# Fitting a minibinder to thymidylate kinase

An aspartate in a glycine-rich loop lay at the heart of the site on the target, thymidylate kinase from Paracidovorax citrulli. Around it were aromatic side chains, several arginines and a long loop. A minibinder of 63 residues was modelled across this surface. All structures and binding outcomes described here came from computation, and none was measured.

Target sequence: MQRRGWFITFEGIDGAGKSSHIEAVAEALRREGRTVTVTREPGGTPLAETLRSLLLNEAMDALTESLVVFAGRRDHLRSVIAPALVRGEVVLCDRFTDATFAYQGAGRGFDRAVLAQLERITQSGLQEGTDAVLHPHLTLWFDLAPDVAAARLEGARAPDRFEAQPVEFFRRVAQGYADRAAADPGRFARLDADQPREAVRAQLMEILHRRGVLDAAQEGG

Starting binder sequence: MSRRRREFKVKRKPYGDGELIVKYAVDEDGEIDDFTVFFLDAETGDLTWLYFDPEDVEEFVEE

This is the structural model for those sequences.
């Protein structure tokens, strides 16, 4: 009997520390005999990586940027994610559509109704027997207060007005994630990212066990 | 943890008149945990979050 597939995304504002946990989750799942694909967006296929390069290197208006992002997402879903789920495999994805709503939508002010239309168009028709949008089964949301995130981020000197702008941007992004979580609370699992890495990791592993992603690493605990 | 300030730049050119500003976070072991890149427009002062590849970021030695 084949185990169910899992599509799990890792989301959060910059500075939340989410990347360090992805490999630990992959290792835990592989120790349980799961086939695990670790991937990212934008990217994840040869075509999507080419499109990522265009996002980095070409000036685009917000609609063009969104179309390129969702084009790569469609290819990633069709070529990698959906097939893996059919095989009962686990996909761990560093950011996905929630990040687009948070960063491009809330953060940069692009029209969320347009983003919702793009989500429906690009992420439907990928699963047998349904036209539903293919969403992650579980979104791990590394929640961190925007001012804490900004304080964690170091770097070169900037004008005083620049210092205020990143906090305001991250505040909008954080609200964008909160809005996505409120609209789909069963899919989201919030992690308190304002903790030491070890405590965040323990919370993460407990969530994965409770959600049935990990069978049980510590039965006697 | 390490308290040493490190500076980074993106090897690719900015998209217009302005500058690319790289921010980074370190984990509890002193390793780079995340990068983020903004474009600061010289004329408008507007800040734009940008996609980047980590391989395009290089450490810059202060003078």
């Amino acid at each position: 009997m084949q185990r169910r597939g899992w599509f799990i995304t890792f989301e959060g504002i910059d500075g939340a520390g989410k990347s360090s946990h992805i490999e630990a989750v992959a290792e835990a799942l592989r120790r349980e005999g799961r086939t695990v694909t670790v991937t990212r967006e934008p990217g994840g296929t040869p075509l999507a990586e080419t499109l990522r390069s265009l996002l980095l290197n070409e000036a685009m208006d917000a609609l063009t940027e969104s179309l390129v992002v969702f084009a790569g997402r469609r290819d990633h879903l069709r070529s990698v994610i959906a097939p893996a789920l059919v095989r009962g495999e686990v996909v761990l994805c560093d950011r996905f559509t929630d990040a687009t709503f948070a960063y491009q939508g809330a953060g940069r002010g692009f029209d969320r109704a347009v983003l919702a239309q793009l989500e429906r168009i690009t992420q439907s028709g990928l699963q047998e027997g349904t036209d539903a949008v293919l969403h992650p089964h579980l979104t791990l949301w590394f929640d961190l207060a925007p001012d804490v995130a900004a304080a964690r981020l170091e770097g070169a000197r900037a004008p005083d007005r620049f210092e205020a702008q990143p906090v305001e941007f991250f505040r909008r992004v954080a609200q964008g994630y909160a809005d996505r979580a409120a609209a789909d609370p069963g899919r989201f699992a919030r992690l308190d990212a304002d903790q030491p890495r070890e405590a965040v990791r323990a919370q993460l592993m407990e969530i994965l066990h409770r959600r049935g992603v990990l069978d049980a690493a510590q039965e006697g605990g | 943890m390490s308290r040493r300030r490190r500076e980074f730049k993106v090897k690719r050119k900015p998209y217009g008149d302005g500058e690319l500003i790289v921010k980074y976070a370190v984990d509890e072991d002193g390793e780079i945990d995340d990068f983020t890149v903004f474009f600061l427009d010289a004329e408008t002062g507007d800040l734009t979050w940008l996609y980047f590849d980590p391989e395009d970021v290089e450490e810059f030695v202060e003078e």

In each round, a script made one or more replacements in the reference, meaning the best design up to that point.

## The strand edge and the helical pocket

In round 1, the Y24→L/G45→Y variant looked, in prediction, like a far worse binder than the starting design. Binder Y24, on strand 2, had paired its backbone with target E154 and rested against E154 and G155. The backbone of binder G45, on strand 4, had hydrogen-bonded to target Q165. The variant could not be placed reliably. Losing the ring at 24 or adding bulk at 45 might have been responsible, but the effects were not separated.

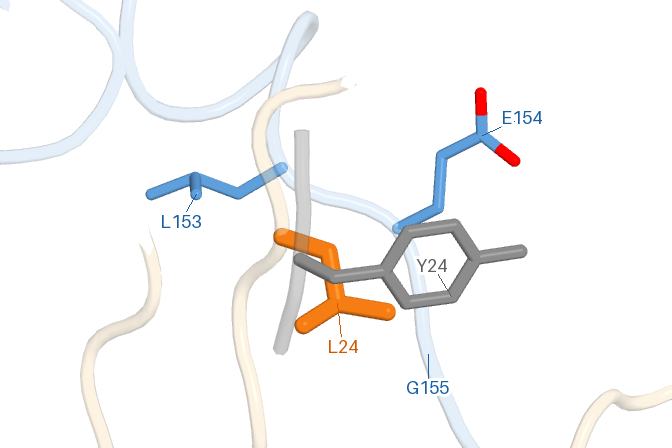
Y24→L overlaid on the earlier pose near target L153, E154 and G155, with the old side chain gray, the new one orange and target residues blue. In every panel, a dashed line is a polar contact in that particular model; the text goes by what most predictions agree on, which may be fewer bonds.

In round 2, E7→V/L20→F/Y51→W produced tighter predicted binding and became the reference. Binder Y51, in a loop, had occupied a pocket formed by target P42, L55, E65 and V69, with a hydrogen bond to Q104. Tryptophan gave up that bond and lay against P42, L55, V69 and Q104. Binder V7 settled against target A156, which the glutamate had only grazed, while strand position 20 made no lasting contact before or after. Better nonpolar packing may have outweighed the lost hydrogen bonds, including that from binder Y15 to target L55, although no single replacement could be credited.

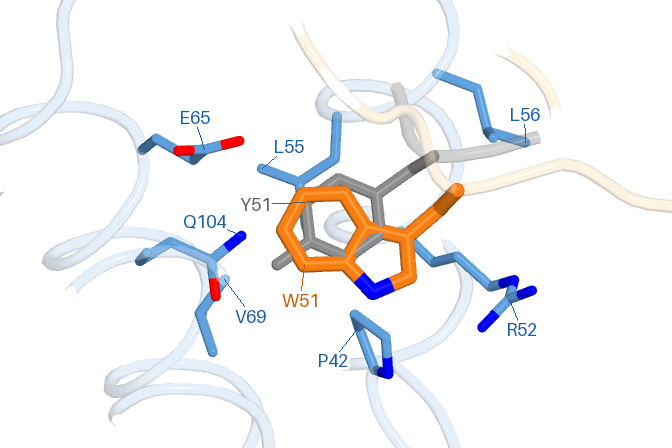
Y51→W among target P42, L55, E65, V69 and Q104.

## The long loop and the glycine-rich loop

In round 3, the model indicated that L40→E left the strength of the interface about the same, and the reference was kept. On strand 3, leucine had touched target P159 and R161, whereas glutamate leaned on F162. Binder K23 also lost its hydrogen bond to target A156. Position 40 apparently did not require a strictly hydrophobic side chain.

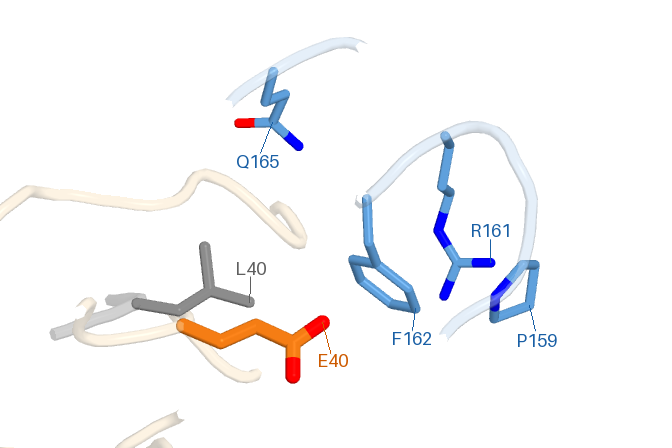
L40→E beside target P159, R161 and F162.

Round 4 gave R12→W/K23→M/F52→Y, which was predicted to be a worse binder than the reference. Binder R12 had hydrogen-bonded to target N57, binder K23 to the backbone of target A156, and the backbone of binder F52 to target R52. No dependable arrangement emerged for the variant. Removing long, basic hydrogen-bond donors was a plausible cause, though an unproven one.

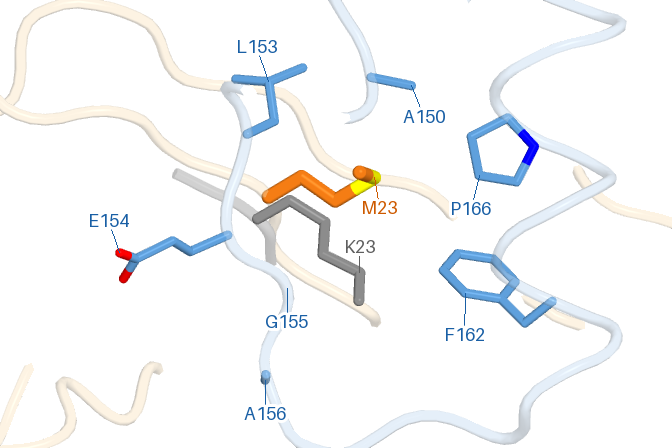
K23→M near target L153, E154, A156 and F162.

In round 5, R6→E/D34→K led to far weaker computed binding. Binder R6, in a loop, had only brushed target G155 and A156, while binder D34, on strand 3, had hydrogen-bonded to the backbone of target G15. Both replacements reversed a charge, and with the variant's position uncertain, neither could be singled out.

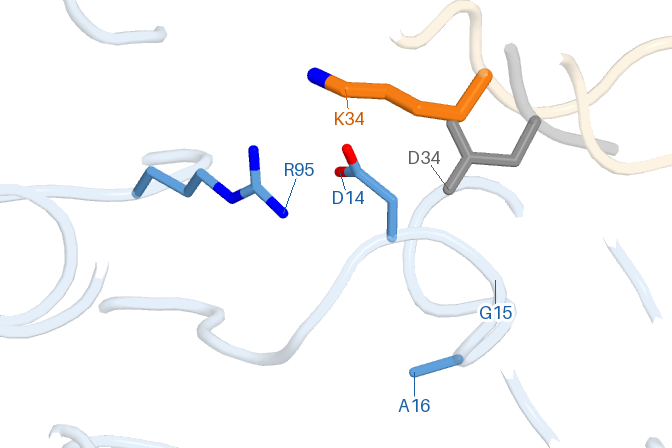
D34→K beside target D14, G15, A16 and R95.

In round 6, according to the model, R6→E/D34→M/D41→L greatly weakened the interface. Again there was no trustworthy pose. Binder D41, on strand 3, had scarcely reached target R161, and a methionine side chain could not reproduce the bond from binder D34 to target G15. Because this round and the previous one shared R6→E, they did not establish that the aspartate was essential.

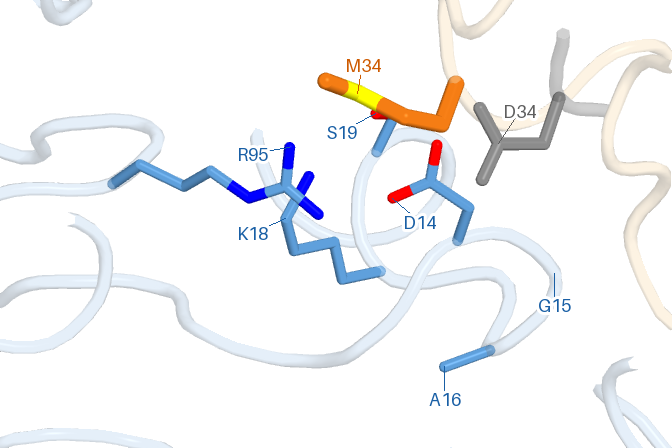
D34→M overlaid on the earlier pose near target D14, G15, K18 and S19.

The K23→R variant of round 7 looked neither better nor worse than the reference in predicted binding, and was not adopted. On strand 2, arginine preserved lysine's hydrogen bond to the target A156 backbone and its packing with L153 and E154, and also reached G155 and F162. Meanwhile, binder Y15 parted from target N57, and binder T36 from target L153. Either long, basic donor seemed to suit this loop.

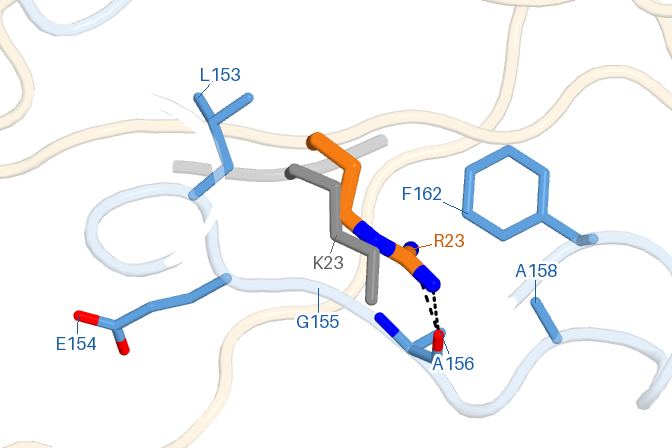
K23→R alongside target L153, E154, G155, A156 and F162.

## The charged rim and the central strands

In round 8, E28→L/D29→L/L40→R resulted in far weaker predicted binding. In a binder loop, E28 had met target P196 and the backbone of R197, and its neighbour D29 had formed a salt bridge with that arginine. Leucine side chains could supply neither polar interaction, and arginine at binder position 40 would have brought positive charge near target R161. Either change might have explained why no convincing pose was found.

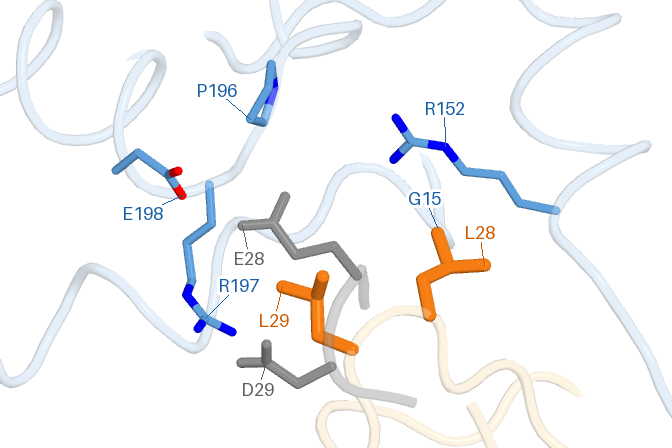
E28→L/D29→L overlaid on the earlier pose near target P196, R197 and E198.

In round 9, the model suggested that L40→G weakened the interface. Packing against target P159 and R161 gave way to a faint touch on F162. Losses spread further, as binder Y15, D34 and F52 gave up contacts with target N57, G15 and R52, respectively. Since glutamate had been tolerated, the position probably needed a side chain of some length, either to cover the target loop or to steady the strand, which glycine does poorly.

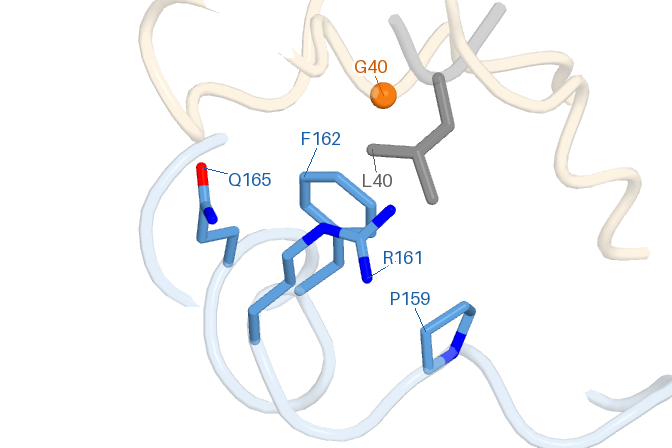
L40→G beside target P159, R161 and F162.

In round 10, D27→W/W49→K/D53→Q appeared computationally to be a worse binder than the reference. Binder W49, on strand 4, had hydrogen-bonded to target D14 and nestled against Y103 and F169. Lysine formed a salt bridge with D14, but lost F169 and sat near the like charge of target R95. In the binder's loops, W27 traded a salt bridge with target R197 for packing, and Q53 hydrogen-bonded to target R40 where aspartate had formed salt bridges with R40 and R52. New contacts elsewhere, such as binder D33 with target G17, apparently did not repay the combined losses.

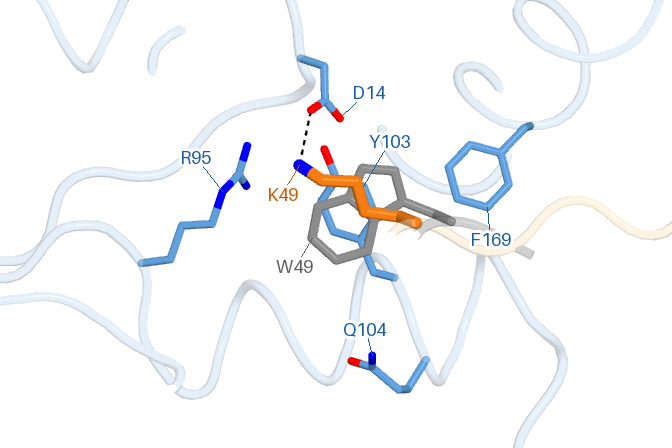
W49→K among target D14, R95, Y103 and F169.

In round 11, R5→Y/A25→E produced far weaker modelled binding. Binder R5, in a loop, had lain against target G155, and binder A25, on strand 2, against target R152. Glutamate might have been expected to pair with that arginine, yet the variant had no reliable placement. Crowding where alanine had fitted was one possibility, and the loss of R5 another.

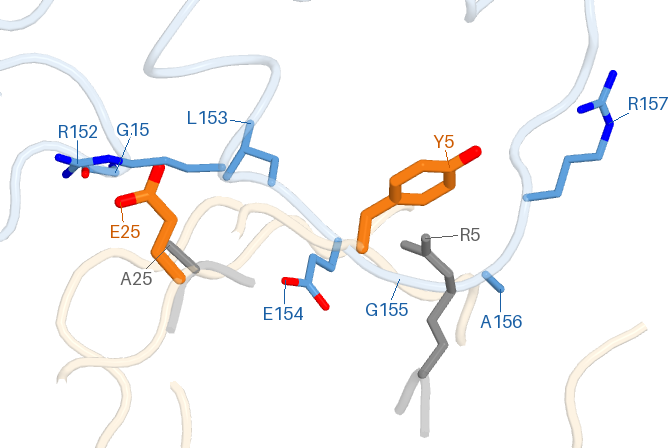
R5→Y/A25→E overlaid on the earlier pose near target R152, E154 and G155.

In round 12, the model found the interface about as strong with D34→T as without it, so the reference stood. Threonine lost the hydrogen bond to target G15, and binder Y15 left target N57, but binder D33 gained a bond to target S19. The aspartate at 34 thus seemed dispensable, perhaps because its neighbour compensated. The outcomes of rounds 5 and 6 more likely reflected longer side chains at 34 or the accompanying replacements.

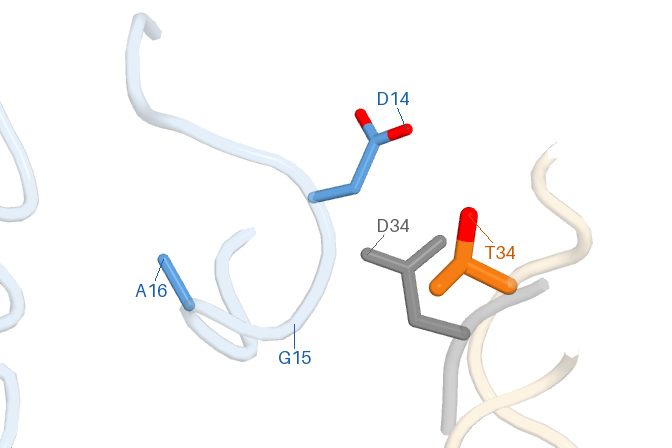
D34→T beside target D14, G15 and A16.

## Strand 4 and the surrounding loops

The F52→A variant of round 13 looked like a better binder in the prediction and became the reference. This binder loop residue had hydrogen-bonded through its backbone to target R52, which alanine only skimmed. Binder T36 also lost its packing with target L153. The contacts did not explain the gain, although removing a large ring with no steady partner may have eased the loop's fit.

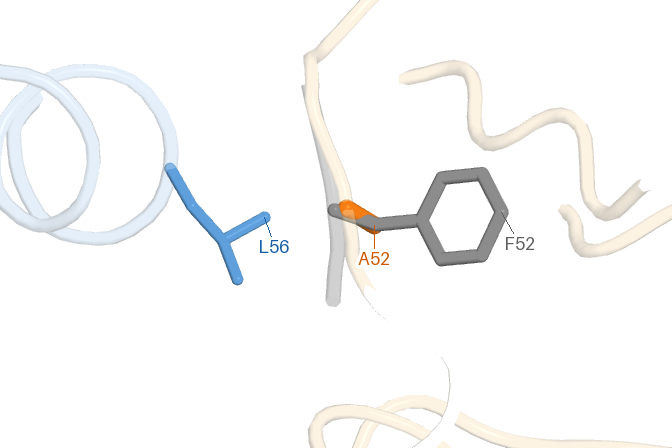
F52→A near target L56.

In round 14, K23→Y gave weaker predicted binding. Tyrosine retained target L153 and reached P166, but gave up E154, F162 and the hydrogen bond to the A156 backbone. Binder V7, E19 and I21 also lost contacts with the long target loop, while binder F38, L40 and L47 gained others. Taken with the tolerated arginine, this suggested that a flexible, basic donor fitted here better than a rigid ring.

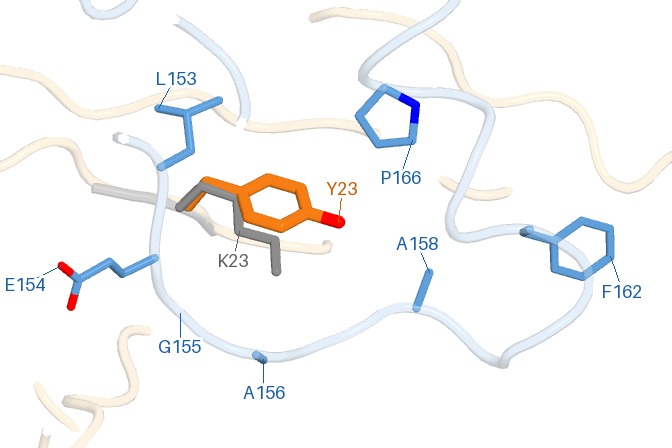
K23→Y near target L153, A156, F162 and P166.

In round 15, the model indicated that W49→Y strengthened the interface, and the replacement was carried forward. Tyrosine kept the hydrogen bond to target D14 and the aromatic packing with Y103 and F169, and added a hydrogen bond to R95. Its hydroxyl can both donate and accept, whereas tryptophan and lysine side chains only donate, which probably suited a site between an acid and a base. Nearby, binder W51 exchanged contact with target E65 and V69 for Y103, and binder T36 regained target L153.

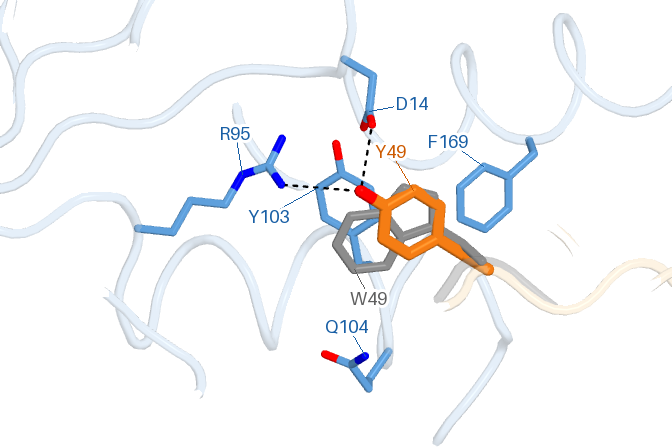
W49→Y among target D14, R95, Y103 and F169.

In round 16, V26→I/G45→Y was computed to be a worse binder than the reference. Binder position 26, on strand 2, remained at the fringe of target E154. Tyrosine at binder position 45 lay against target R161 and hydrogen-bonded to it, but glycine's backbone bond to Q165 disappeared. Binder I21 and K23 lost target F162, and binder R12 lost its bond to target N57. G45→Y had also featured in round 1, which cast suspicion on it without isolating it.

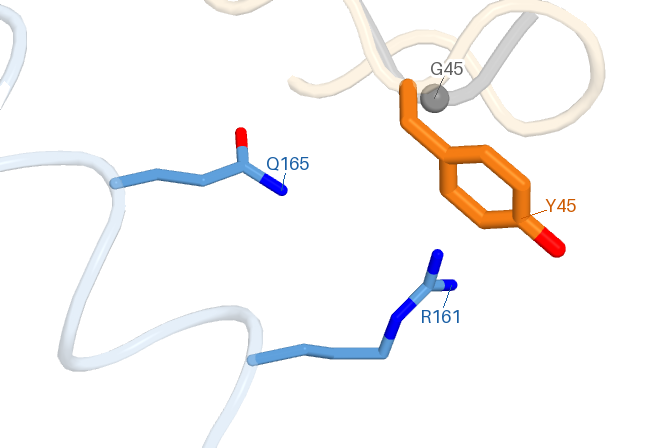
G45→Y beside target R161 and Q165.

In round 17, T48→I/L50→K produced tighter predicted binding and became the reference. On strand 4, isoleucine pressed against target R108, which threonine had hardly reached. In the following binder loop, lysine kept leucine's contact with target L56 and added hydrogen bonds to the backbones of L55 and E58, a plausible fit for a hydrocarbon stem with a polar tip. Binder Y15 and F20 also engaged target L56, although some packing with target A156 and F162 was lost. The share due to each replacement remained unknown.

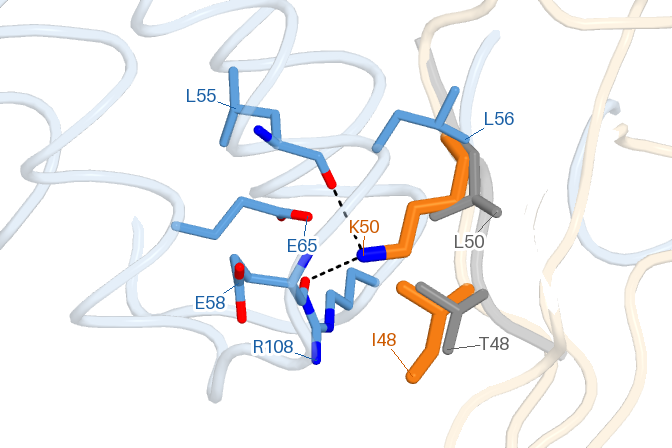
T48→I/L50→K near target L55, L56, E58 and R108.

## The interface as a whole

The design from round 17 was the best overall, and was predicted to bind far better than the start. It carried E7→V/L20→F/T48→I/W49→Y/L50→K/Y51→W/F52→A.

Final binder sequence: MSRRRRVFKVKRKPYGDGEFIVKYAVDEDGEIDDFTVFFLDAETGDLIYKWADPEDVEEFVEE

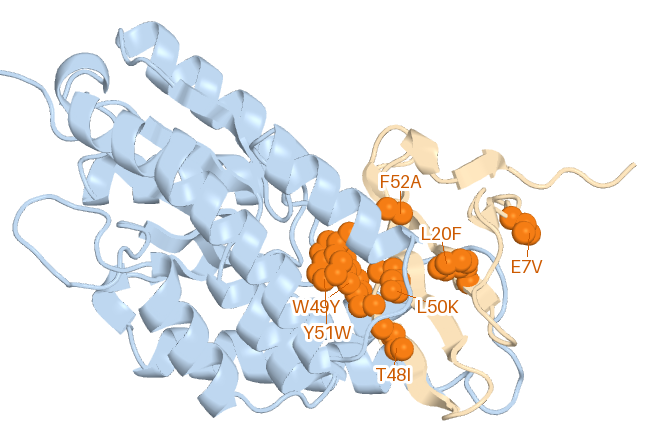
The final complex, with the target pale blue, the binder pale orange and side chains that differ from the start shown as orange spheres.

The predictions favored an interface centred on binder positions 48 to 53. Single replacements supported tyrosine at 49, linking target D14 and R95 beside Y103 and F169, and a small residue at 52. Grouped replacements supported a branched hydrophobic residue at 48, a long donor at 50 and a large aromatic in the pocket at 51. Along the target's long loop, the predictions favored lysine or arginine at binder position 23 and a side chain such as leucine or glutamate at 40.

Tyrosine at 23 and glycine at 40 were the clearest things to avoid. With less certainty, because the changes came in groups, the predictions also favored keeping binder R5, R6 and Y24, small residues at 25 and 45, a short polar residue at 34, and the acids at 27 to 29 and 53 that faced the target's arginines.